The starting design was an antibody Fv modelled against a mostly helical face of an ankyrin from Gammaproteobacteria.

Target sequence: MTDKNEQGIANFAALKTAIVNGEEKLIKELLSKQPMQELEKGYLLDLAKMNDNRDIIKLIEDIPEQK

Starting design: VH: QVQLQQSGPRLVRPSQTLSLTCAISGDSVSGGLVFWSWIRQSPSRGLEWLGRTFGKKTWKNDYAVSVKSRITVNPDTSRNQFTLQLNSVTPEDTALYYCARLYYLLDAPFGAYFDYWGQGTLVTVSS VL: QSALTQPASVSGSPGQSITISCTGTSSNIGIINTVNWYQQHPDKAPKVLLYEVSKRPSGVSSRFSGSKSGNTASLTISGLQAEDQADYHCSSFASGSLFVFGGGTKLTVL

Backbone model:
């Protein structure tokens, strides 16, 4: 999954930065509708919770998890 | 630059509460974007993550399942420190206890590691 | 019982290379690159050596390198030196943003 890993890592880094900077609109633009791996979502949720932004926390919590 | 200094009793009797304090210098407990954690080490179990506290205005906790019913980790912003309380200890809780700061690297996708550790406190649980 | 499996001990001679393995599952190491390595000298707290599988913090020698294949991460120490004698611990994220550690590997420099 070389292309997925490279694209996914780049998108994940941008999403991580947007979460830390509190950029809710950018987060919505970066999120795909595809389910996210449980550990990736947990990592992002940690970041969102550290910033204590309820709207962003909810947005990340609502990401579907890949079964 | 950042230093974590531990304090607390080294001998605790079974069924009592183990209480440790981790004082922070060079950073603020409420400074954000880090997790304040407790980790213990024993010959039989190696390093074992116990739990953390984190937040700016609203404080949150995560605890390891193995101790979740007995553990409390609290910040103390007025003294710039955080604490561990582990209730109802048994000899199996004898270990070298560390406080540690979990640091998230913004310029790395999955960069998070414990960058500063306290000096360690060997706590013996015995009659 | 550690969530991540490491050999209990490894040994090597000065100047040689050695590798320490850390095996997890497709549910942790196999999914994302969150493997960290910590070095611990006797009576000292652990110190981060590598993060995100292969990245070195500032001040860590390039003699330390890391890789991952499938569910196994590896720490390689080249040009082995006496001061490398220590315990080495791997760690990874686990379900629910918890951290898990390997059982540790004691490196002896002969």
């Amino acid at each position: 999954m070389t292309d997925k890993n490279e694209q996914g890592i780049a998108n994940f880094a941008a999403l991580k930065t947007a979460i830390v900077n509190g950029e809710e609109k950018l987060i919505k633009e970066l999120l795909s509708k595809q389910p996210m791996q449980e550990l990736e979502k947990g990592y992002l949720l940690d970041l969102a919770k550290m910033n204590d932004n309820r709207d962003i926390i909810k947005l990340i919590e609502d990401i579907p998890e890949q079964k | 630059q950042v230093q974590l200094q531990q304090s607390g009793p080294r001998l605790v009797r079974p069924s009592q509460t183990l209480s440790l304090t981790c004082a922070i210098s060079g950073d603020s407990v409420s400074g954000g974007l880090v997790f304040w954690s407790w980790i213990r080490q024993s010959p039989s179990r190696g390093l074992e993550w116990l739990g953390r506290t984190f937040g700016k205005k609203t404080w949150k906790n995560d605890y390891a399942v193995s101790v979740k019913s007995r553990i409390t980790v609290n910040p103390d912003t007025s003294r710039n420190q955080f604490t561990l309380q582990l209730n109802s200890v048994t000899p199996e809780d004898t270990a070298l206890y560390y406080c540690a700061r979990l640091y998230y690297l913004l310029d790395a996708p999955f960069g998070a590691y414990f960058d500063y550790w306290g000096q360690g406190t060997l706590v013996t649980v015995s009659s | 019982q550690s969530a991540l499996t490491q050999p209990a001990s490894v040994s090597g001679s000065p100047g040689q290379s050695i590798t320490i393995s850390c095996t997890g599952t497709s549910s942790n190491i196999g999914i994302i690159n969150t493997v960290n390595w910590y070095q611990q000298h006797p009576d000292k707290a652990p110190k981060v050596l590598l993060y995100e599988v292969s990245k070195r913090p500032s001040g860590v020698s390039s003699r330390f390198s890391g890789s991952k294949s499938g569910n196994t991460a590896s720490l390689t120490i080249s040009g082995l030196q006496a001061e490398d004698q220590a315990d080495y611990h791997c760690s990874s994220f686990a379900s629910g943003s918890l951290f898990v550690f390997g059982g540790g590997t004691k490196l002896t420099v002969l």

All structures here were predicted, and every verdict on binding came from scoring their interfaces, not from measurement. Numbering runs sequentially along each chain. Binder residues are marked VH or VL, and unmarked ones belong to the target.

CDR-H3 lay across the site, with VH Tyr104 against Tyr43, Asp46, Leu47 and Met50, and VH Phe110 against Phe12, Glu40 and Tyr43. CDR-H2 reached Asp46 and the stretch from Lys49 to Asp52, while VL met Glu38, Leu39 and Tyr43. Each round altered the working design, meaning the best one so far.

## Round 1: VL 93

The change p.Phe93Tyr added a hydroxyl to a VL ring that rested on Tyr43. The variant scored level with the start and was not kept. The tyrosine contacted Leu39, Gly42 and Tyr43 and hydrogen-bonded to Asp46, while VH Leu33 slipped off Met50. The extra contacts brought no net predicted gain.

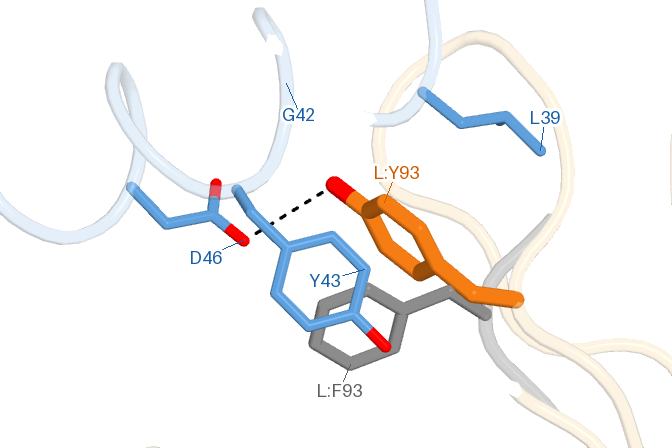
VL p.Phe93Tyr, with the old side chain in gray, the new one in orange, and target Leu39, Gly42, Tyr43 and Asp46 in blue. These views use one predicted model apiece and draw its polar contacts as dashes; the text counts only contacts that most of the models share.

## Round 2: VH 34

VH p.Val34Thr replaced a valine that only grazed Met50. It made no clear difference in silico and was dropped. Threonine was just as peripheral, and VH Leu33 again lost Met50. This side chain probably contributed little to the interface.

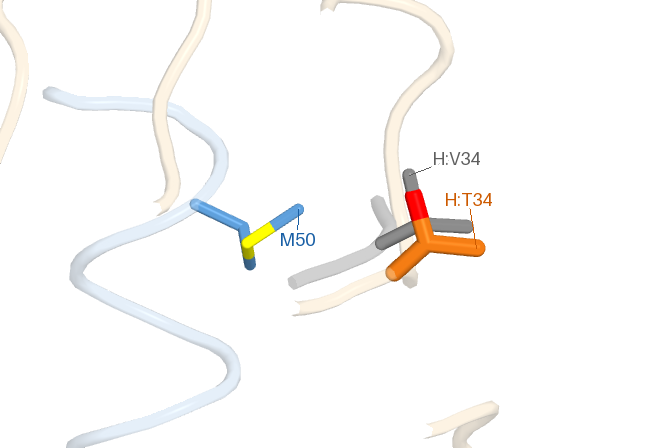
VH p.Val34Thr near target Met50.

## Round 3: VH 52 and 54

VH p.Arg52Tyr and p.Phe54Gln came together, replacing an arginine salt-bridged to Asp46 and a ring lying on Lys49 and Met50. The pair scored far below the working design and was rejected. No reliable binding pose emerged. Losing both a charge pair and nonpolar packing is a plausible cause, though the two effects were not separated.

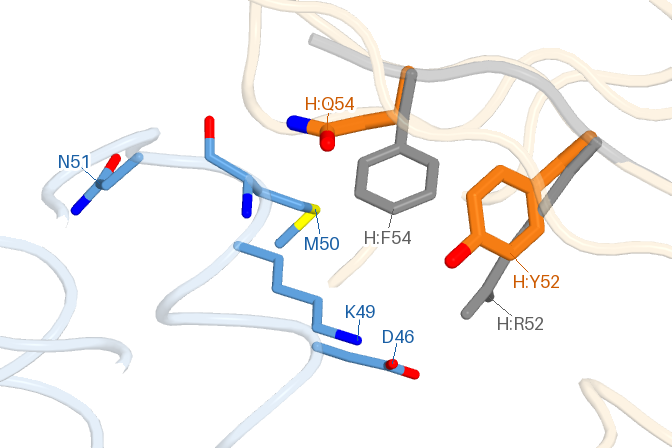
VH p.Arg52Tyr and p.Phe54Gln laid onto the earlier design's pose, with target Asp46, Lys49, Met50 and Asn51.

## Round 4: VH 35

VH p.Phe35Lys put a positive charge where a ring had pressed against Asp46 and Met50. It was expected neither to help nor to hurt, so phenylalanine stayed. Lysine kept both contacts and formed a salt bridge to Asp46, and VH Lys57 gained a backbone hydrogen bond to Asp52. Losses elsewhere may have offset this, including hydrogen bonds from VH Thr58 to Asp52 and from VH Leu105 to Lys16.

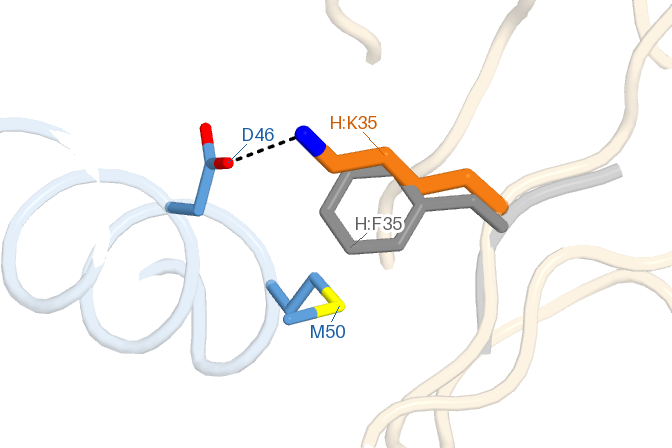
VH p.Phe35Lys beside target Asp46 and Met50.

## Round 5: VH 109

In CDR-H3, VH p.Pro109Glu replaced a proline that brushed Ile9, Phe12, Lys16 and Tyr43. The result was roughly a tie, and the change was set aside. Glutamate leaned on Phe12 and made a backbone hydrogen bond to Lys16, but VH Leu105 lost its own, suggesting a simple exchange. VH Asp62 also gained a salt bridge to Lys49, without evident benefit.

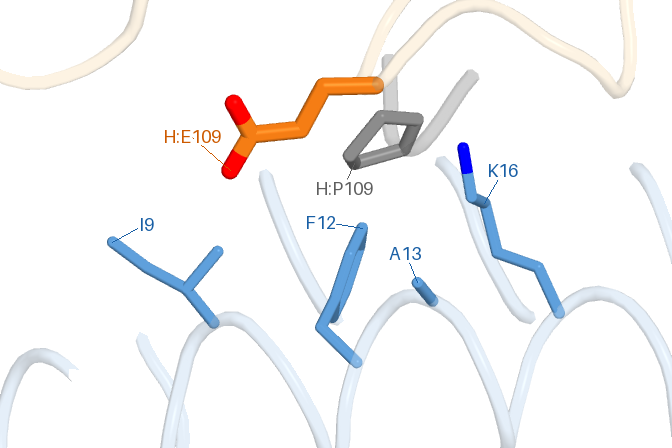
VH p.Pro109Glu with target Ile9, Phe12, Ala13 and Lys16.

## Round 6: VH 111

VH p.Gly111Asn added a side chain where glycine had made a backbone hydrogen bond to Tyr43. This was predicted to destabilize the complex and was discarded. The variant could not be placed with confidence, so crowding near Tyr43 is only a tentative explanation.

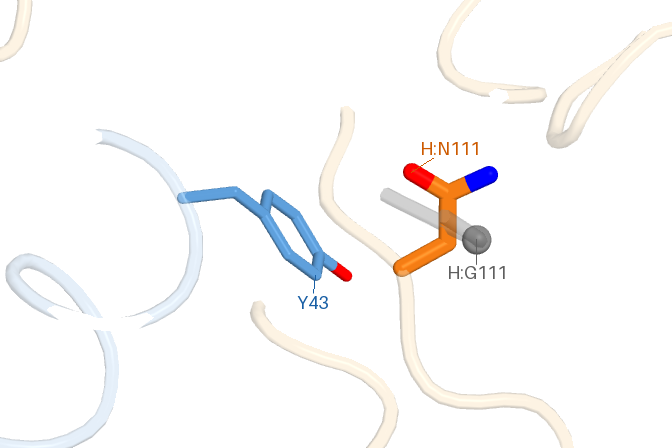
VH p.Gly111Asn next to target Tyr43.

## Round 7: VH 60

VH p.Lys60Tyr replaced a lysine that lay along Lys49 and formed a salt bridge with Asp52. The variant outperformed the start in silico and became the working design. Tyrosine kept the Lys49 contact without the salt bridge, and VH Leu33 came off Val20. A neutral ring probably suited Lys49 better, covering its aliphatic stem without bringing a second positive charge close.

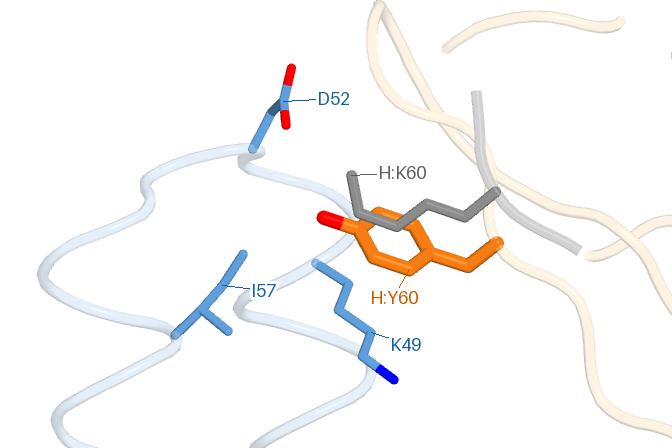
VH p.Lys60Tyr with target Lys49, Asp52 and Ile57.

## Round 8: VH 111

VH p.Gly111Leu placed a branched, nonpolar residue at the glycine hydrogen-bonded to Tyr43. It scored below the working design, and glycine was retained. Leucine lost the backbone bond and only skimmed Tyr43. As with asparagine, the loop may have had trouble accommodating a side chain.

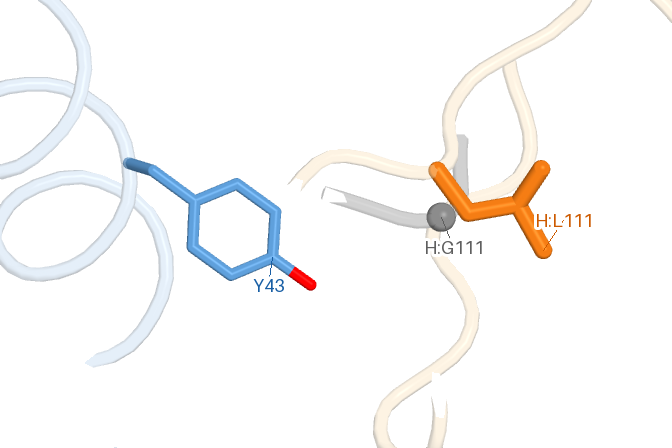
VH p.Gly111Leu beside target Tyr43.

## Round 9: VL 31 and 93

VL p.Ile31Gly removed a side chain that scarcely reached Gln37, while VL p.Phe93Arg replaced a ring then resting on Leu39 and Tyr43. Together they were predicted to stabilize the complex, and both were carried forward.

VL Arg93 formed a salt bridge with Asp46 and hydrogen-bonded to the Gly42 backbone, whereas VL Gly31 only brushed Gln37 and Leu39. VH Leu33 lost Met50, and VH Gly111 lost its bond to Tyr43. The arginine's polar contacts offer a plausible explanation, but neither change was tested alone.

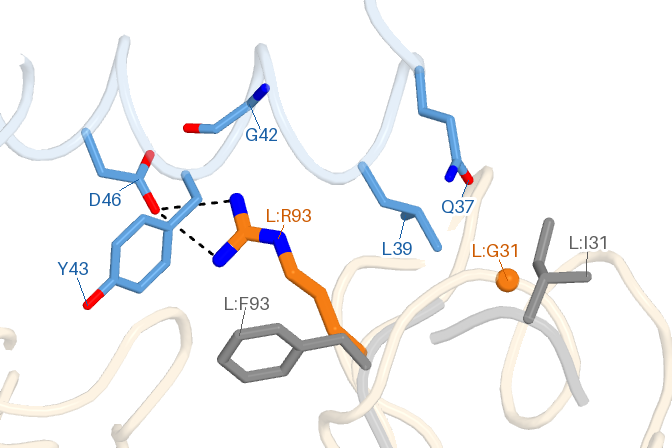
VL p.Ile31Gly and p.Phe93Arg with target Gln37, Leu39, Gly42, Tyr43 and Asp46.

## Round 10: VH 104 and 111

VH p.Tyr104Trp was paired with VH p.Gly111Arg. The tyrosine had covered Tyr43, Asp46 and Leu47 and hydrogen-bonded to Asp46, while the glycine by then only grazed Tyr43. The variant underperformed by a wide margin in silico and was rejected.

Tryptophan kept the packing but lost the hydrogen bond, and arginine found no consistent partner. VH Pro109 lost a backbone bond to Lys16, although VH Tyr60 gained a hydrogen bond to Asp52. Both the missing hydroxyl and the bulk at VH 111 could have contributed.

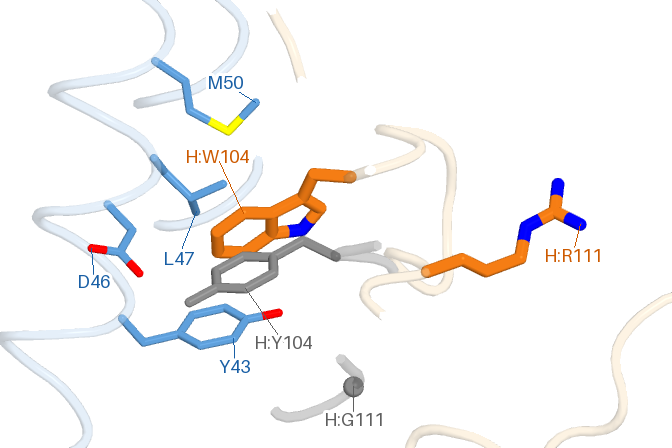
VH p.Tyr104Trp and p.Gly111Arg with target Tyr43, Asp46, Leu47 and Met50.

## Round 11: VH 111

VH p.Gly111Tyr put an aromatic ring on the glycine lightly touching Tyr43. It was expected to hurt binding and was not adopted. Tyrosine made the same faint contact, so the contacts did not explain the result. A need for glycine's small size or backbone freedom would fit all four replacements.

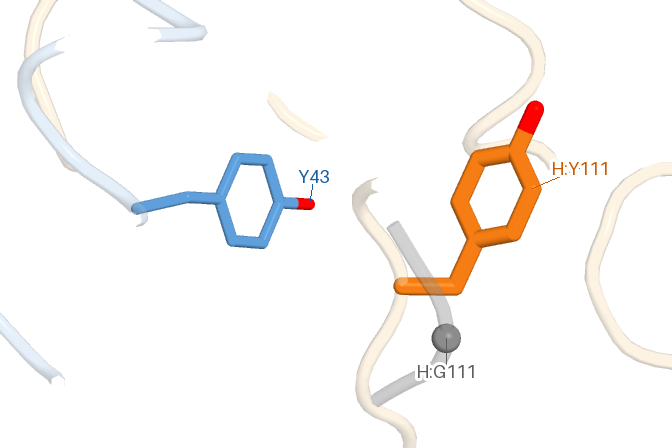
VH p.Gly111Tyr near target Tyr43.

## Round 12: VH 58 and 60

VH p.Thr58Arg replaced a threonine with backbone and side-chain hydrogen bonds to Asp52, and VH p.Tyr60Trp enlarged the ring on Lys49. The pair scored about even with the working design, which stayed in place. Arginine hardly reached Asp52, while tryptophan still covered Lys49. Either the threonine's bonds mattered little or the two changes offset each other.

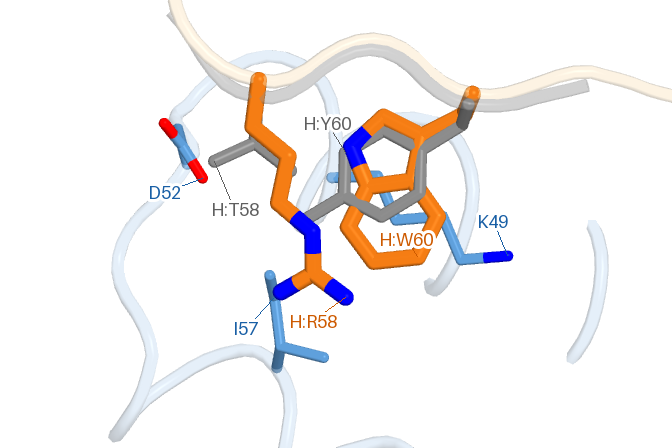
VH p.Thr58Arg and p.Tyr60Trp with target Lys49, Asp52 and Ile57.

## Round 13: VH 35

VH p.Phe35Ala cut the side chain contacting Asp46 and Met50 down to a methyl group. This variant scored above the working design and replaced it. Alanine itself barely reached Met50, but VH Leu33 and VH Tyr104 both settled onto that methionine, and VH Lys56 met Asp52. Removing bulk probably let the neighbours fit more closely, which would also explain why the long lysine in round 4 brought no gain.

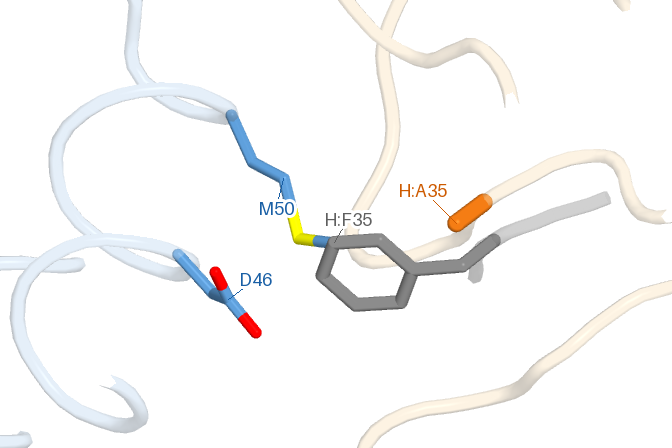
VH p.Phe35Ala beside target Asp46 and Met50.

## Round 14: VH 54

VH p.Phe54Asp exchanged the ring on Lys49 and Met50 for a short acid. Predicted stability was little changed, and phenylalanine stayed. Aspartate touched both residues only lightly, and VH Lys57 and VH Thr58 lost their hydrogen bonds to Asp52. New contacts may have compensated: VH Lys57 formed a salt bridge with Asp52, VH Lys56 bonded to the Met50 backbone, and VH Tyr60 made a backbone hydrogen bond to Lys49.

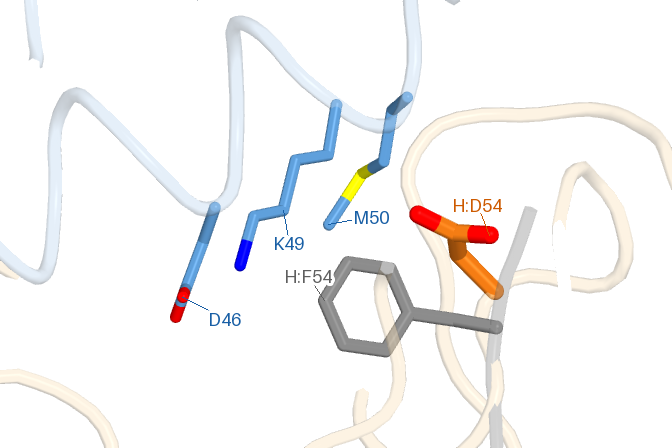
VH p.Phe54Asp with target Asp46, Lys49 and Met50.

## Round 15: VH 54 and 57

VH p.Phe54Leu replaced the same ring, and VH p.Lys57Arg altered a residue with a backbone hydrogen bond to Asp52. The combination performed about equally in silico and was not kept. Leucine contacted Asp46, Lys49 and Met50, and arginine preserved the backbone bond. VH Tyr60 gained a hydrogen bond to Asp52 as VH Thr58 lost one. VH 54 apparently did not need a ring.

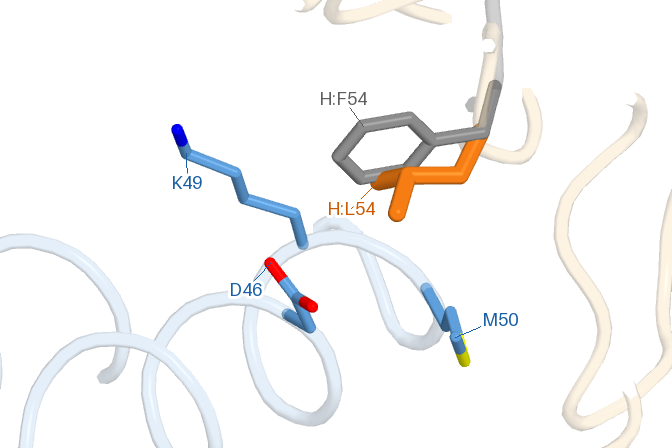
VH p.Phe54Leu with target Asp46, Lys49 and Met50.

## Round 16: VH 57

VH p.Lys57Arg was then made alone, at the lysine bonded to Asp52. It scored neither clearly above nor below the working design and was left out. The hydrogen bond persisted, presumably because a backbone contact works with either basic side chain.

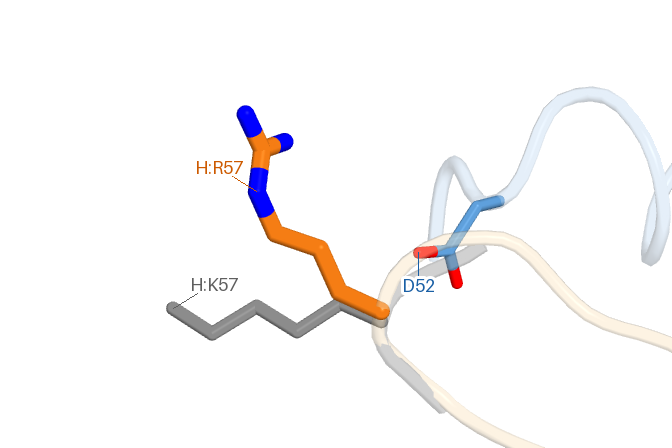
VH p.Lys57Arg next to target Asp52.

## Round 17: VH 35 and 58

VH p.Ala35Phe restored the ring where alanine had grazed Met50, and VH p.Thr58Ser trimmed the threonine bonded to Asp52. The pair was predicted to destabilize the complex and was dropped.

Serine kept both hydrogen bonds, phenylalanine regained Asp46 and Met50, and VH Tyr60 bonded to Asp52. However, VH Tyr104 lost Met50, and VH Lys56 and VH Lys57 lost their contacts with Asp52. Given round 13, the returning bulk was the likelier cause, though serine was not tested alone.

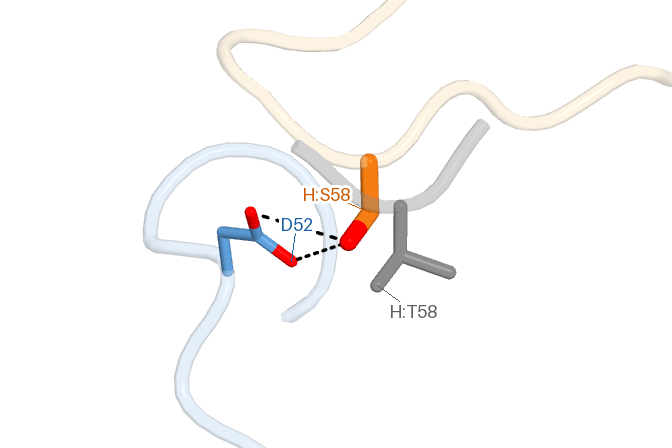
VH p.Thr58Ser beside target Asp52.

## The resulting design

The best design came from round 13 and scored far above the start, with a confidently predicted interface. It carried VH p.Phe35Ala and p.Lys60Tyr, plus VL p.Ile31Gly and p.Phe93Arg.

Final design: VH: QVQLQQSGPRLVRPSQTLSLTCAISGDSVSGGLVAWSWIRQSPSRGLEWLGRTFGKKTWYNDYAVSVKSRITVNPDTSRNQFTLQLNSVTPEDTALYYCARLYYLLDAPFGAYFDYWGQGTLVTVSS VL: QSALTQPASVSGSPGQSITISCTGTSSNIGGINTVNWYQQHPDKAPKVLLYEVSKRPSGVSSRFSGSKSGNTASLTISGLQAEDQADYHCSSRASGSLFVFGGGTKLTVL

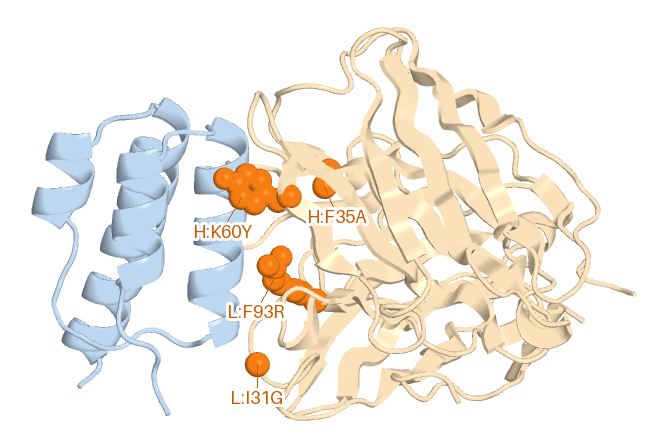
The whole final complex, with the target in pale blue, the binder in pale orange, and side chains that differ from the start as orange spheres.

The predictions favored surrounding Asp46 with complementary partners: salt bridges from VH Arg52 and VL Arg93, and a hydrogen bond from VH Tyr104. Around that centre they favored aromatic and nonpolar packing, with VH Tyr60 on Lys49, VH Tyr104 and VH Phe110 on Tyr43, and VH Leu33 on Val20 and Met50. A small residue at VH 35 appeared to make room for this, while the CDR-H3 backbone held Lys16.

VH 34, 54, 57 and 109 tolerated substitution, which suggests that losing VH Arg52 drove the drop in round 3. The predictions argued against bulk at VH 35 and against replacing VH Gly111. They also favored keeping VH Arg52 and VH Tyr104, although each was only ever changed as part of a pair.